Designing a minibinder against CutC

Target, the PF03932 family protein CutC from Hymenobacteraceae: MERASFKFEPALEICIDSVASAIAAEQGGAQRVELCDYLAGGGTTPSAGMIEVVRKSISIGLHVLIRPRRGDFLYSDAEFEVMIRDVERCRELGVDGVVMGMLTKYGGIDTARTEELIAHAGTMSITFHRAFDLCADPIKALDDLMQIGVHRLLTSGQQETALQGAELIRKLNERAAGKLIIMPGGGVTPANVQELVAKTGVSEVHASVRKSVESDMIFRKDYPPMSSTRVLSEFEQLLADESQVRAMLEELTNEYS

Starting binder: MTESEFLRLVHLYAGRMRNQEVRKEFREYAEEEWQEIKDDPEKVEELLDSLEDIAEEFIEEYE

Predicted structure:
């Protein structure tokens, strides 16, 4: 059961992968950003330079993804060492929190490595990310995360979108009973965020609201390709859309009379 | 009660503070209060019950 009535509107976290997007998220009214690199592949750890410049460019909360590669969440010893070094760098750079997720080969939470990572984080908050959505037993996983002192869980309720997973998210939120912040993510939009919050009772939401922005390059050459897989033109970027960030916040703060 | 609940609430309320200095000052204030009273269950309960109001004051006065 949660302590006393909660006075604040739900917090909005925006997923971003550039300095420009961090600034746009702040200007749109977000309370926090999650900084990643390579969002096209689901996100990886951003460079220390990116973290430093983002930290200096915004005042709102800064969380950083700790994920050394795309793919599964079963890491080698060397990959885990990379993660630990990246956590330590985040601590040194004034980051507010880190976002991670590690599973065992059996689909459970890797509690031993998660506890070790927490020990390196100092005072930064720890968010367990959507690796949780691939775990075998979400109720046991939640209990494990609370036992080892994780502060926040980012989840789509083990469904394609958080709204589809809302029933599980609600159960997780009730079971956490204030010991862990449950934050829905996955397909969260201005059109569905009010329904999502109403169904789940959560106090934070995570969204990625982006638009295509044209390059300022005047001279453009279409050949040779820079990658064997072309998803986006070399002259386009996907950046956080300040107006959509504002629309998200308006839905979260809108009183229905 | 538990330090886990205290830390969760601190992170929850700090997440409402869009100003980095205000967020830092709130965290420092909350930690100092916790360290002073953590061994007294009645005072722990009072602190946990009051954290929301304290956070609101930080936002209103300093942001």
């Amino acid at each position: 059961m949660e302590r006393a009535s909660f006075k604040f509107e739900p917090a909005l976290e925006i997923c971003i992968d550039s300095v420009a997007s961090a600034i746009a998220a702040e200007q749109g009214g977000a309370q926090r950003v999650e900084l990643c690199d390579y969002l096209a592949g689901g996100g990886t750890t951003p460079s220390a330079g990116m973290i430093e410049v983002v930290r200096k460019s915004i005042s709102i909360g800064l969380h950083v993804l700790i994920r050394p590669r795309r793919g599964d969440f079963l890491y080698s010893d060397a990959e885990f060492e990379v993660m630990i070094r990246d956590v330590e760098r985040c601590r040194e750079l004034g980051v507010d929190g880190v976002v991670m997720g590690m599973l065992t080969k059996y689909g459970g939470i890797d509690t031993a490595r998660t506890e070790e990572l927490i020990a390196h984080a100092g005072t930064m908050s720890i968010t367990f990310h959507r690796a949780f959505d691939l775990c075998a037993d979400p109720i046991k996983a939640l209990d494990d995360l609370m036992q080892i002192g994780v502060h926040r869980l980012l989840t789509s309720g083990q469904q394609e979108t958080a709204l589809q997973g809302a029933e599980l998210i609600r159960k997780l939120n009730e079971r956490a009973a204030g010991k862990l912040i449950i934050m829905p993510g996955g397909g969260v939009t201005p059109a569905n965020v009010q329904e999502l919050v109403a169904k789940t009772g959560v106090s934070e939401v995570h969204a990625s609201v982006r638009k295509s922005v044209e390059s300022d390059m005047i001279f453009r050459k279409d050949y040779p390709p820079m990658s064997s897989t072309r998803v986006l033109s070399e002259f386009e970027q996907l950046l956080a859309d300040e107006s959509q960030v504002r629309a998200m916040l308006e839905e979260l703060t809108n009183e229905y009379s | 009660m538990t330090e886990s609940e205290f830390l969760r609430l601190v992170h929850l309320y700090a997440g409402r503070m869009r100003n980095q200095e205000v967020r830092k000052e709130f965290r420092e204030y909350a930690e100092e209060e916790w360290q002073e009273i953590k061994d007294d269950p009645e005072k722990v309960e009072e602190l946990l019950d009051s954290l929301e109001d304290i956070a609101e004051e930080f936002i209103e006065e300093y942001e």

The site combines a stretch near the target's N-terminus (R3 to A11), loops around Q31, S59, D96 and K179, and neighboring strands. The binder meets it with three helices and the loop after helix 1. All structures and outcomes here are computed, and none has been measured. Each design is compared with the baseline, the best so far, which begins as the starting binder.

1. What does E52->L do? Binder E52, in helix 3, lies against target F6 and K7 and hydrogen-bonds to the K7 backbone. Result: Predicted affinity is essentially unchanged, and the baseline stays. Leucine touches target F8 instead, so a nonpolar contact may offset what is lost.

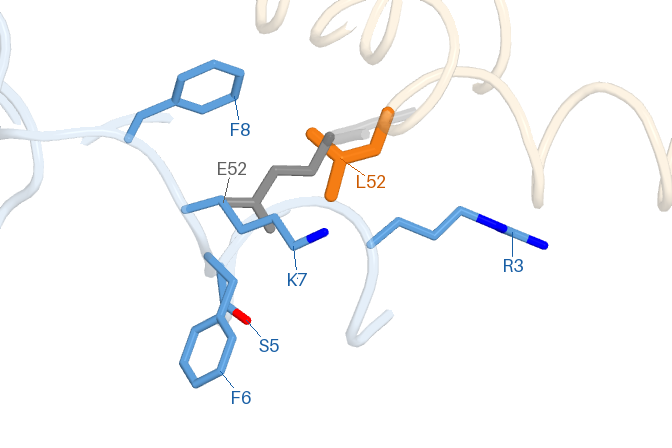
E52->L near target F6, K7 and F8, with the old side chain gray, the new one orange and target residues blue. Each close-up shows one of several predicted models, with close polar atoms joined by dashes; some don't hold up in repeat predictions, and the text doesn't count them.

2. How do Q20->N and R23->Q fare together? In helix 2, binder Q20 touches target R55 and hydrogen-bonds to S59 through its own backbone. Binder R23, though near the positive R55, bonds to the S59 backbone and forms a salt bridge with target D96. Result: Predicted affinity falls sharply, and the pair is dropped. The binder cannot be placed reliably. Losing the salt bridge may matter, but this design cannot separate the replacements.

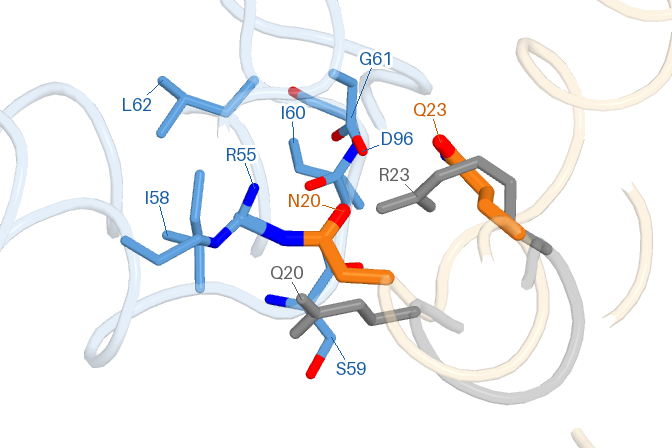
Q20->N and R23->Q near target R55, S59 and D96.

3. What follows from R16->Q? Binder R16, in helix 1, touches target F6, F8 and A11 and hydrogen-bonds to the backbones of E9 and S203. Result: Predicted affinity increases, and this becomes the baseline. Glutamine keeps the target F8 contact and E9 bond, while binder R8 gains contacts with target V150 and H151. A smaller, neutral side chain may let the helix settle better.

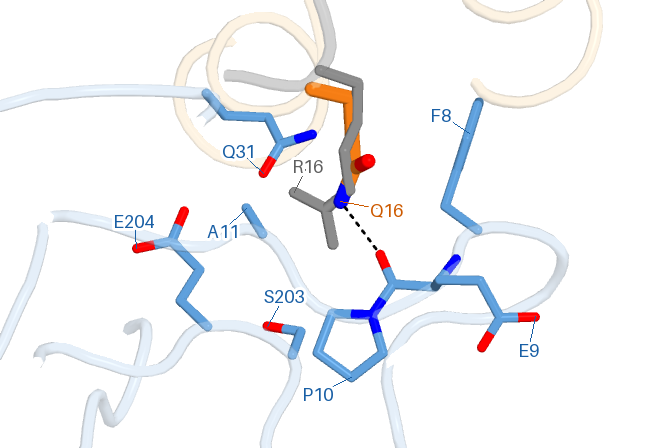
R16->Q near target F8, E9, A11 and S203.

4. What about R8->F with E56->L? Binder R8, in helix 1, hydrogen-bonds to the backbones of target M146, V150 and K179. Binder E56, in helix 3, pairs with target K7 and touches target F8. Result: The pair is computed to be favorable, and both join the baseline. The new ring rests against target G178, K179, L180 and I181, and the leucine against target K7 and F8. The backbone of binder H11 also gains a bond to target R152. Nonpolar packing plausibly outweighs the lost polar contacts, though neither replacement can be credited alone.

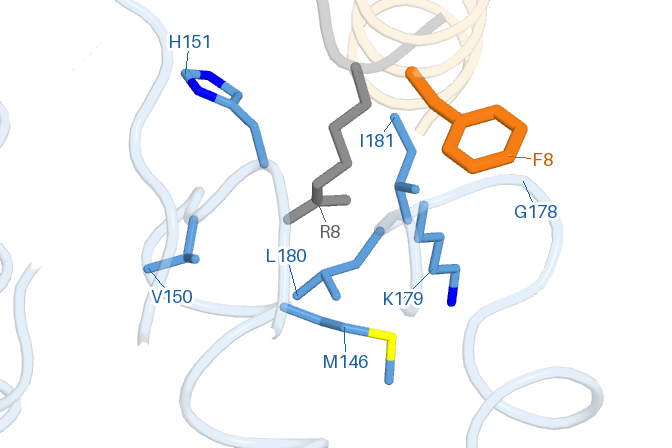
R8->F near target H151, G178, K179, L180 and I181.

5. What happens with Q20->P? Binder Q20 touches target S59 and holds it through backbone hydrogen bonds. Result: The design is predicted to bind far worse and is set aside. Proline still touches S59, but those bonds vanish, as does the backbone pairing of binder R18 with target I60. Proline lacks a backbone NH and restricts the chain, which probably upsets this pairing.

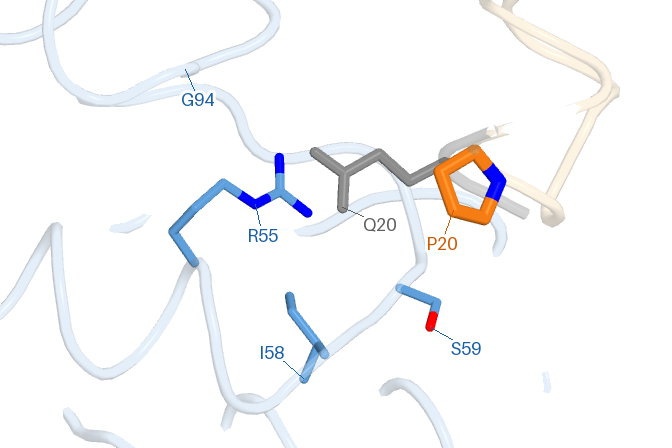
Q20->P near target R55, I58 and S59.

6. Do E31->A and E57->D matter? These binder residues, in helices 2 and 3, make no lasting target contact. Result: The pair is predicted to be harmless but no help, so it is not kept. The new side chains also stay clear of the target, which likely explains the tolerance.

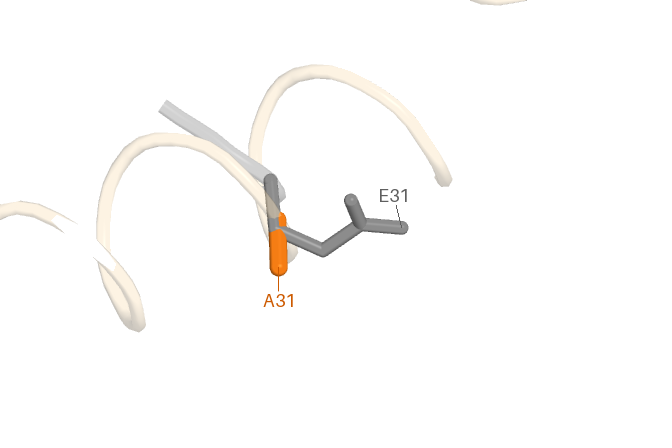
E31->A, with no target residue close enough to draw.

7. What is the effect of Q35->E? Binder Q35, in helix 2, does not engage the target. Result: Predicted affinity holds about level, and the baseline stands. The added charge finds no target partner.

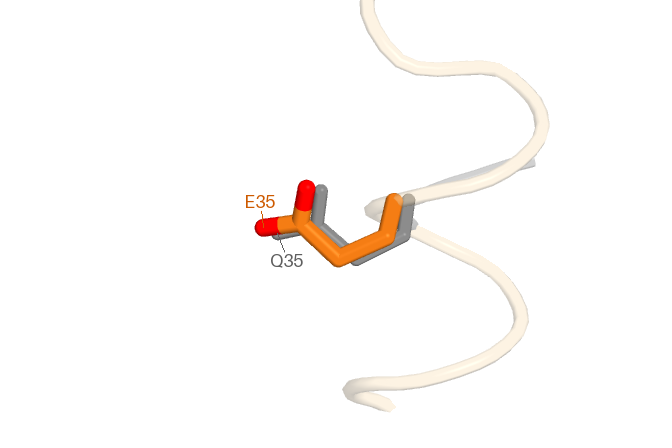
Q35->E, with no target residue nearby to show.

8. How does G15->D do alongside E31->A? Binder G15, in helix 1, only grazes target A11, Q31, R32, R152 and E204. Binder E31 has no target partner. Result: Predicted affinity decreases greatly, and neither is kept. Aspartate forms a salt bridge with target R152 but sits near the negative E204. Helix 1 gains some contacts while losing its hydrogen bonds to target R152 and E9. Since E31->A was tolerated in design 6, crowding or repulsion at position 15 is the likelier cause.

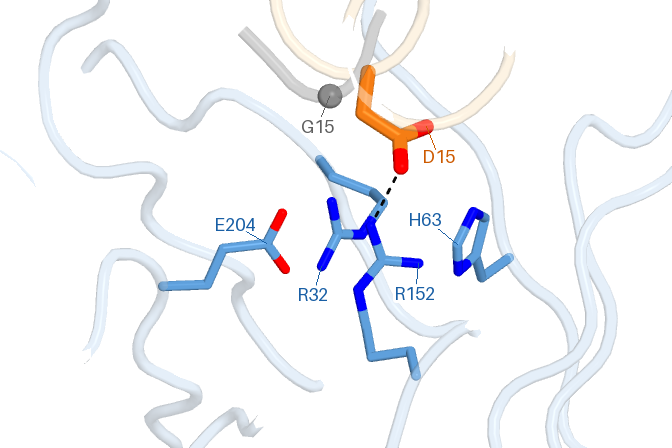
G15->D near target R32, R152 and E204.

9. What does L48->R change? Binder L48, in helix 3, leans on target R3. Result: Predicted affinity hardly moves, so leucine stays. Arginine makes no stable contact, and the salt bridges from binder E5 and E45 to target R3 disappear. This suggests that R3 contributes little.

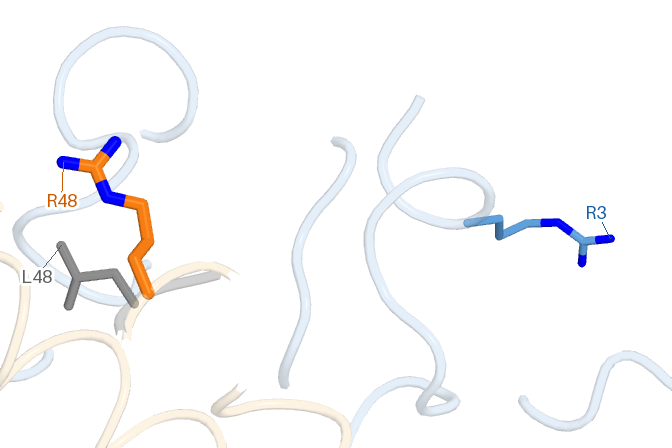
L48->R near target R3.

10. What comes of Q20->P with I59->V? Binder Q20 bonds to target S59, and binder I59, in helix 3, touches target F8. Result: The pair is computed to be strongly unfavorable and is discarded. Valine still reaches target F8, but the backbone bonds to target S59 and I60 and the salt bridge to D96 are lost. Given design 5, proline is probably enough to explain this.

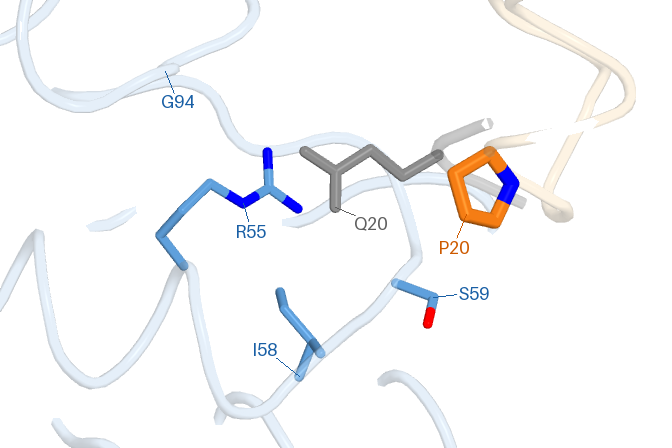
Q20->P near target I58, S59 and G94.

11. What does R23->Q do alone? Binder R23 links to target D96 and the S59 backbone. Result: Predicted affinity falls steeply, so arginine stays. Glutamine only brushes D96, and bonds to target A30, E9 and R152 go too. A long, positive side chain seems to steady the wider interface, and its loss could account for design 2.

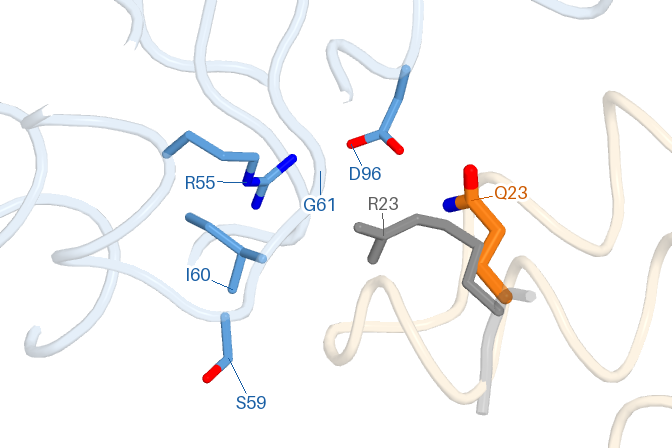
R23->Q near target R55, S59 and D96.

12. How does Q20->P fare with E21->K? Binder Q20 pairs with target S59, while its neighbor E21 has no regular target contact. Result: The design is predicted to bind much worse, leaving the baseline in place. Lysine finds no partner, and the bonds to target S59, I60 and T123 are lost. Proline is again the likely cause.

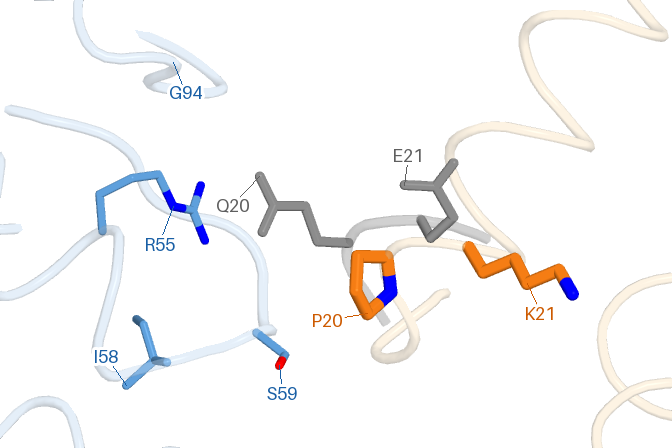
Q20->P, made together with E21->K, near target R55, I58 and S59.

13. What about R23->H? Binder R23 bridges to target D96 and bonds to the S59 backbone. Result: The replacement is predicted to be very harmful and is not kept. Histidine scarcely reaches D96, and binder R18 and Q20 loosen their hold on target I60 and S59. Like glutamine, it is shorter and largely uncharged, so it probably cannot supply the salt bridge.

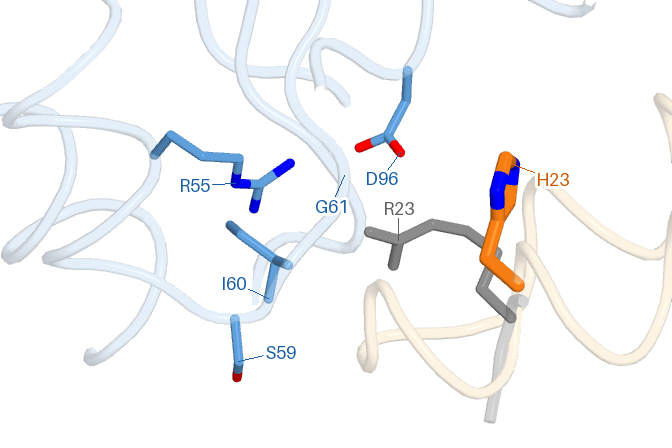
R23->H near target S59, I60 and D96.

14. Does D49->E make a difference? Binder D49, in helix 3, forms a salt bridge with target R3. Result: Predicted affinity stays about the same, and so does the baseline. Glutamate misses R3, and binder E45 and L48 also release it. As in design 9, these contacts appear dispensable.

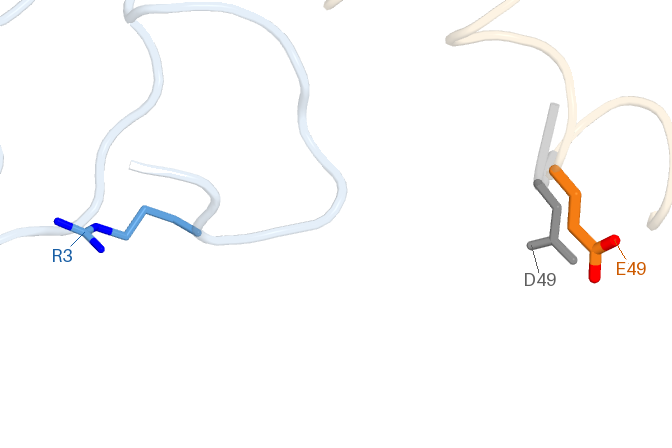
D49->E near target R3.

15. What follows from Y13->K with N19->H? Binder Y13, in helix 1, lies against target F6 and F8, and binder N19, in the loop, skims target S59. Result: Predicted affinity decreases sharply, and both are dropped. No dependable arrangement of the complex emerges. Lysine would plausibly suit that aromatic patch poorly, but histidine may share the blame.

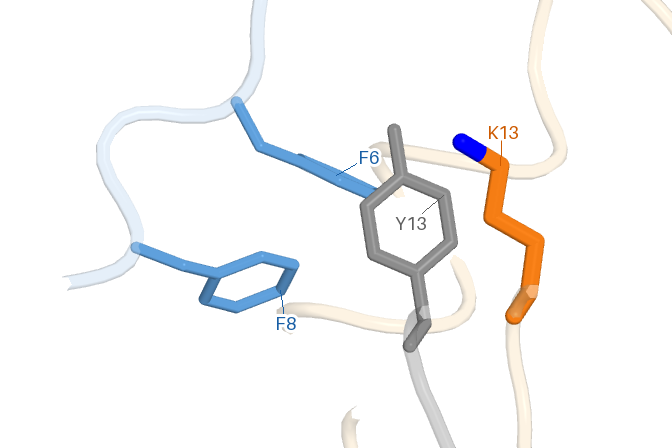
Y13->K near target F6 and F8.

16. How do Q16->E and R18->K fare? Binder Q16 touches target F8 and bonds to the E9 backbone. In the loop, binder R18 bonds to the backbones of target E26, G29, A30 and I60. Result: The pair is computed to be highly unfavorable and is left behind. The binder's position becomes uncertain. Glutamate cannot donate a hydrogen bond as glutamine does, and lysine lacks arginine's broad array of donors, so either could be responsible.

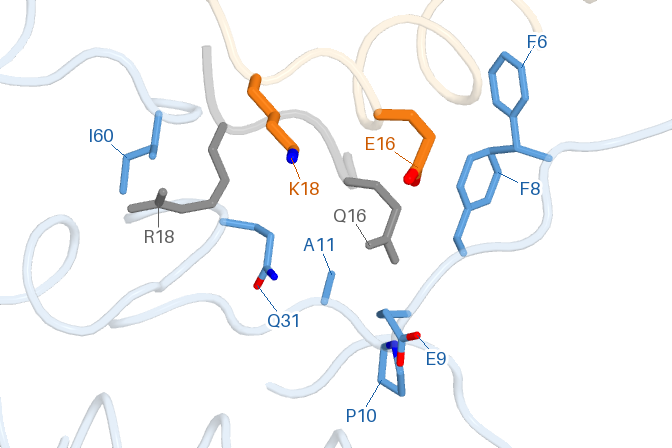
Q16->E and R18->K near target F8, E9, Q31 and I60.

17. What do R27->N and A55->Y do? Binder R27, in helix 2, bonds to the backbone of target T123, and binder A55, in helix 3, grazes target F8. Result: Predicted affinity is little changed, and the baseline stays. Neither new residue holds the target, and binder E52 releases target K7. Fresh contacts from binder L9 and L12 may compensate.

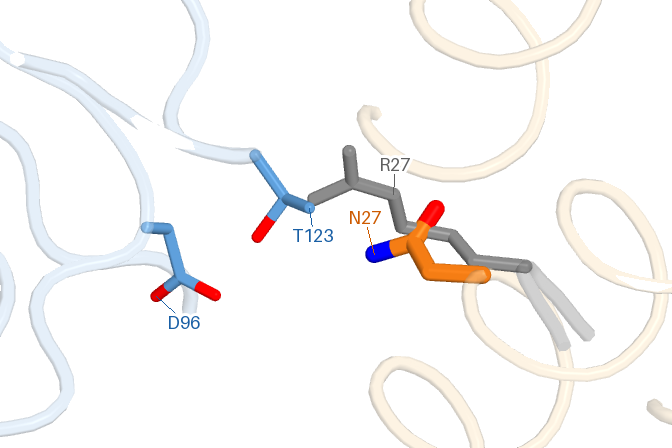
R27->N near target D96 and T123.

The best design overall is design 4, which carries R16->Q, R8->F and E56->L and is predicted to bind far better than the starting binder.

Final binder: MTESEFLFLVHLYAGQMRNQEVRKEFREYAEEEWQEIKDDPEKVEELLDSLEDIALEFIEEYE

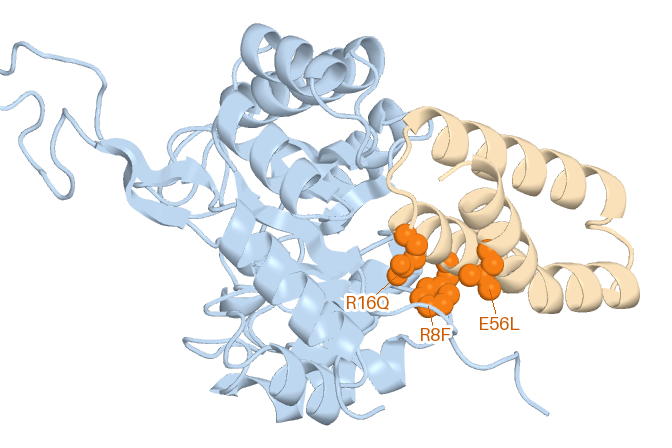
The final complex, with the target pale blue, the binder pale orange and side chains that differ from the start as orange spheres.

The predictions favor nonpolar packing beside precise polar anchors. Binder L12, Y13, L56 and I59 cover the patch around target F6 and F8, and a phenylalanine at binder position 8 meets target G178 to I181, although the benefit at 8 and 56 was seen only jointly. At binder position 16, glutamine is preferred to arginine.

For anchors, the predictions favor arginine at binder position 23 to reach target D96, and a backbone at 20 free to bond with target S59. Arginine at 18 and the small glycine at 15 look worth keeping, on evidence from paired replacements. Avoid proline at 20, glutamine or histidine at 23, and probably aspartate at 15 and lysine at 13. Binder positions 31, 35 and 57, and the contacts with target R3, appear to leave room for change.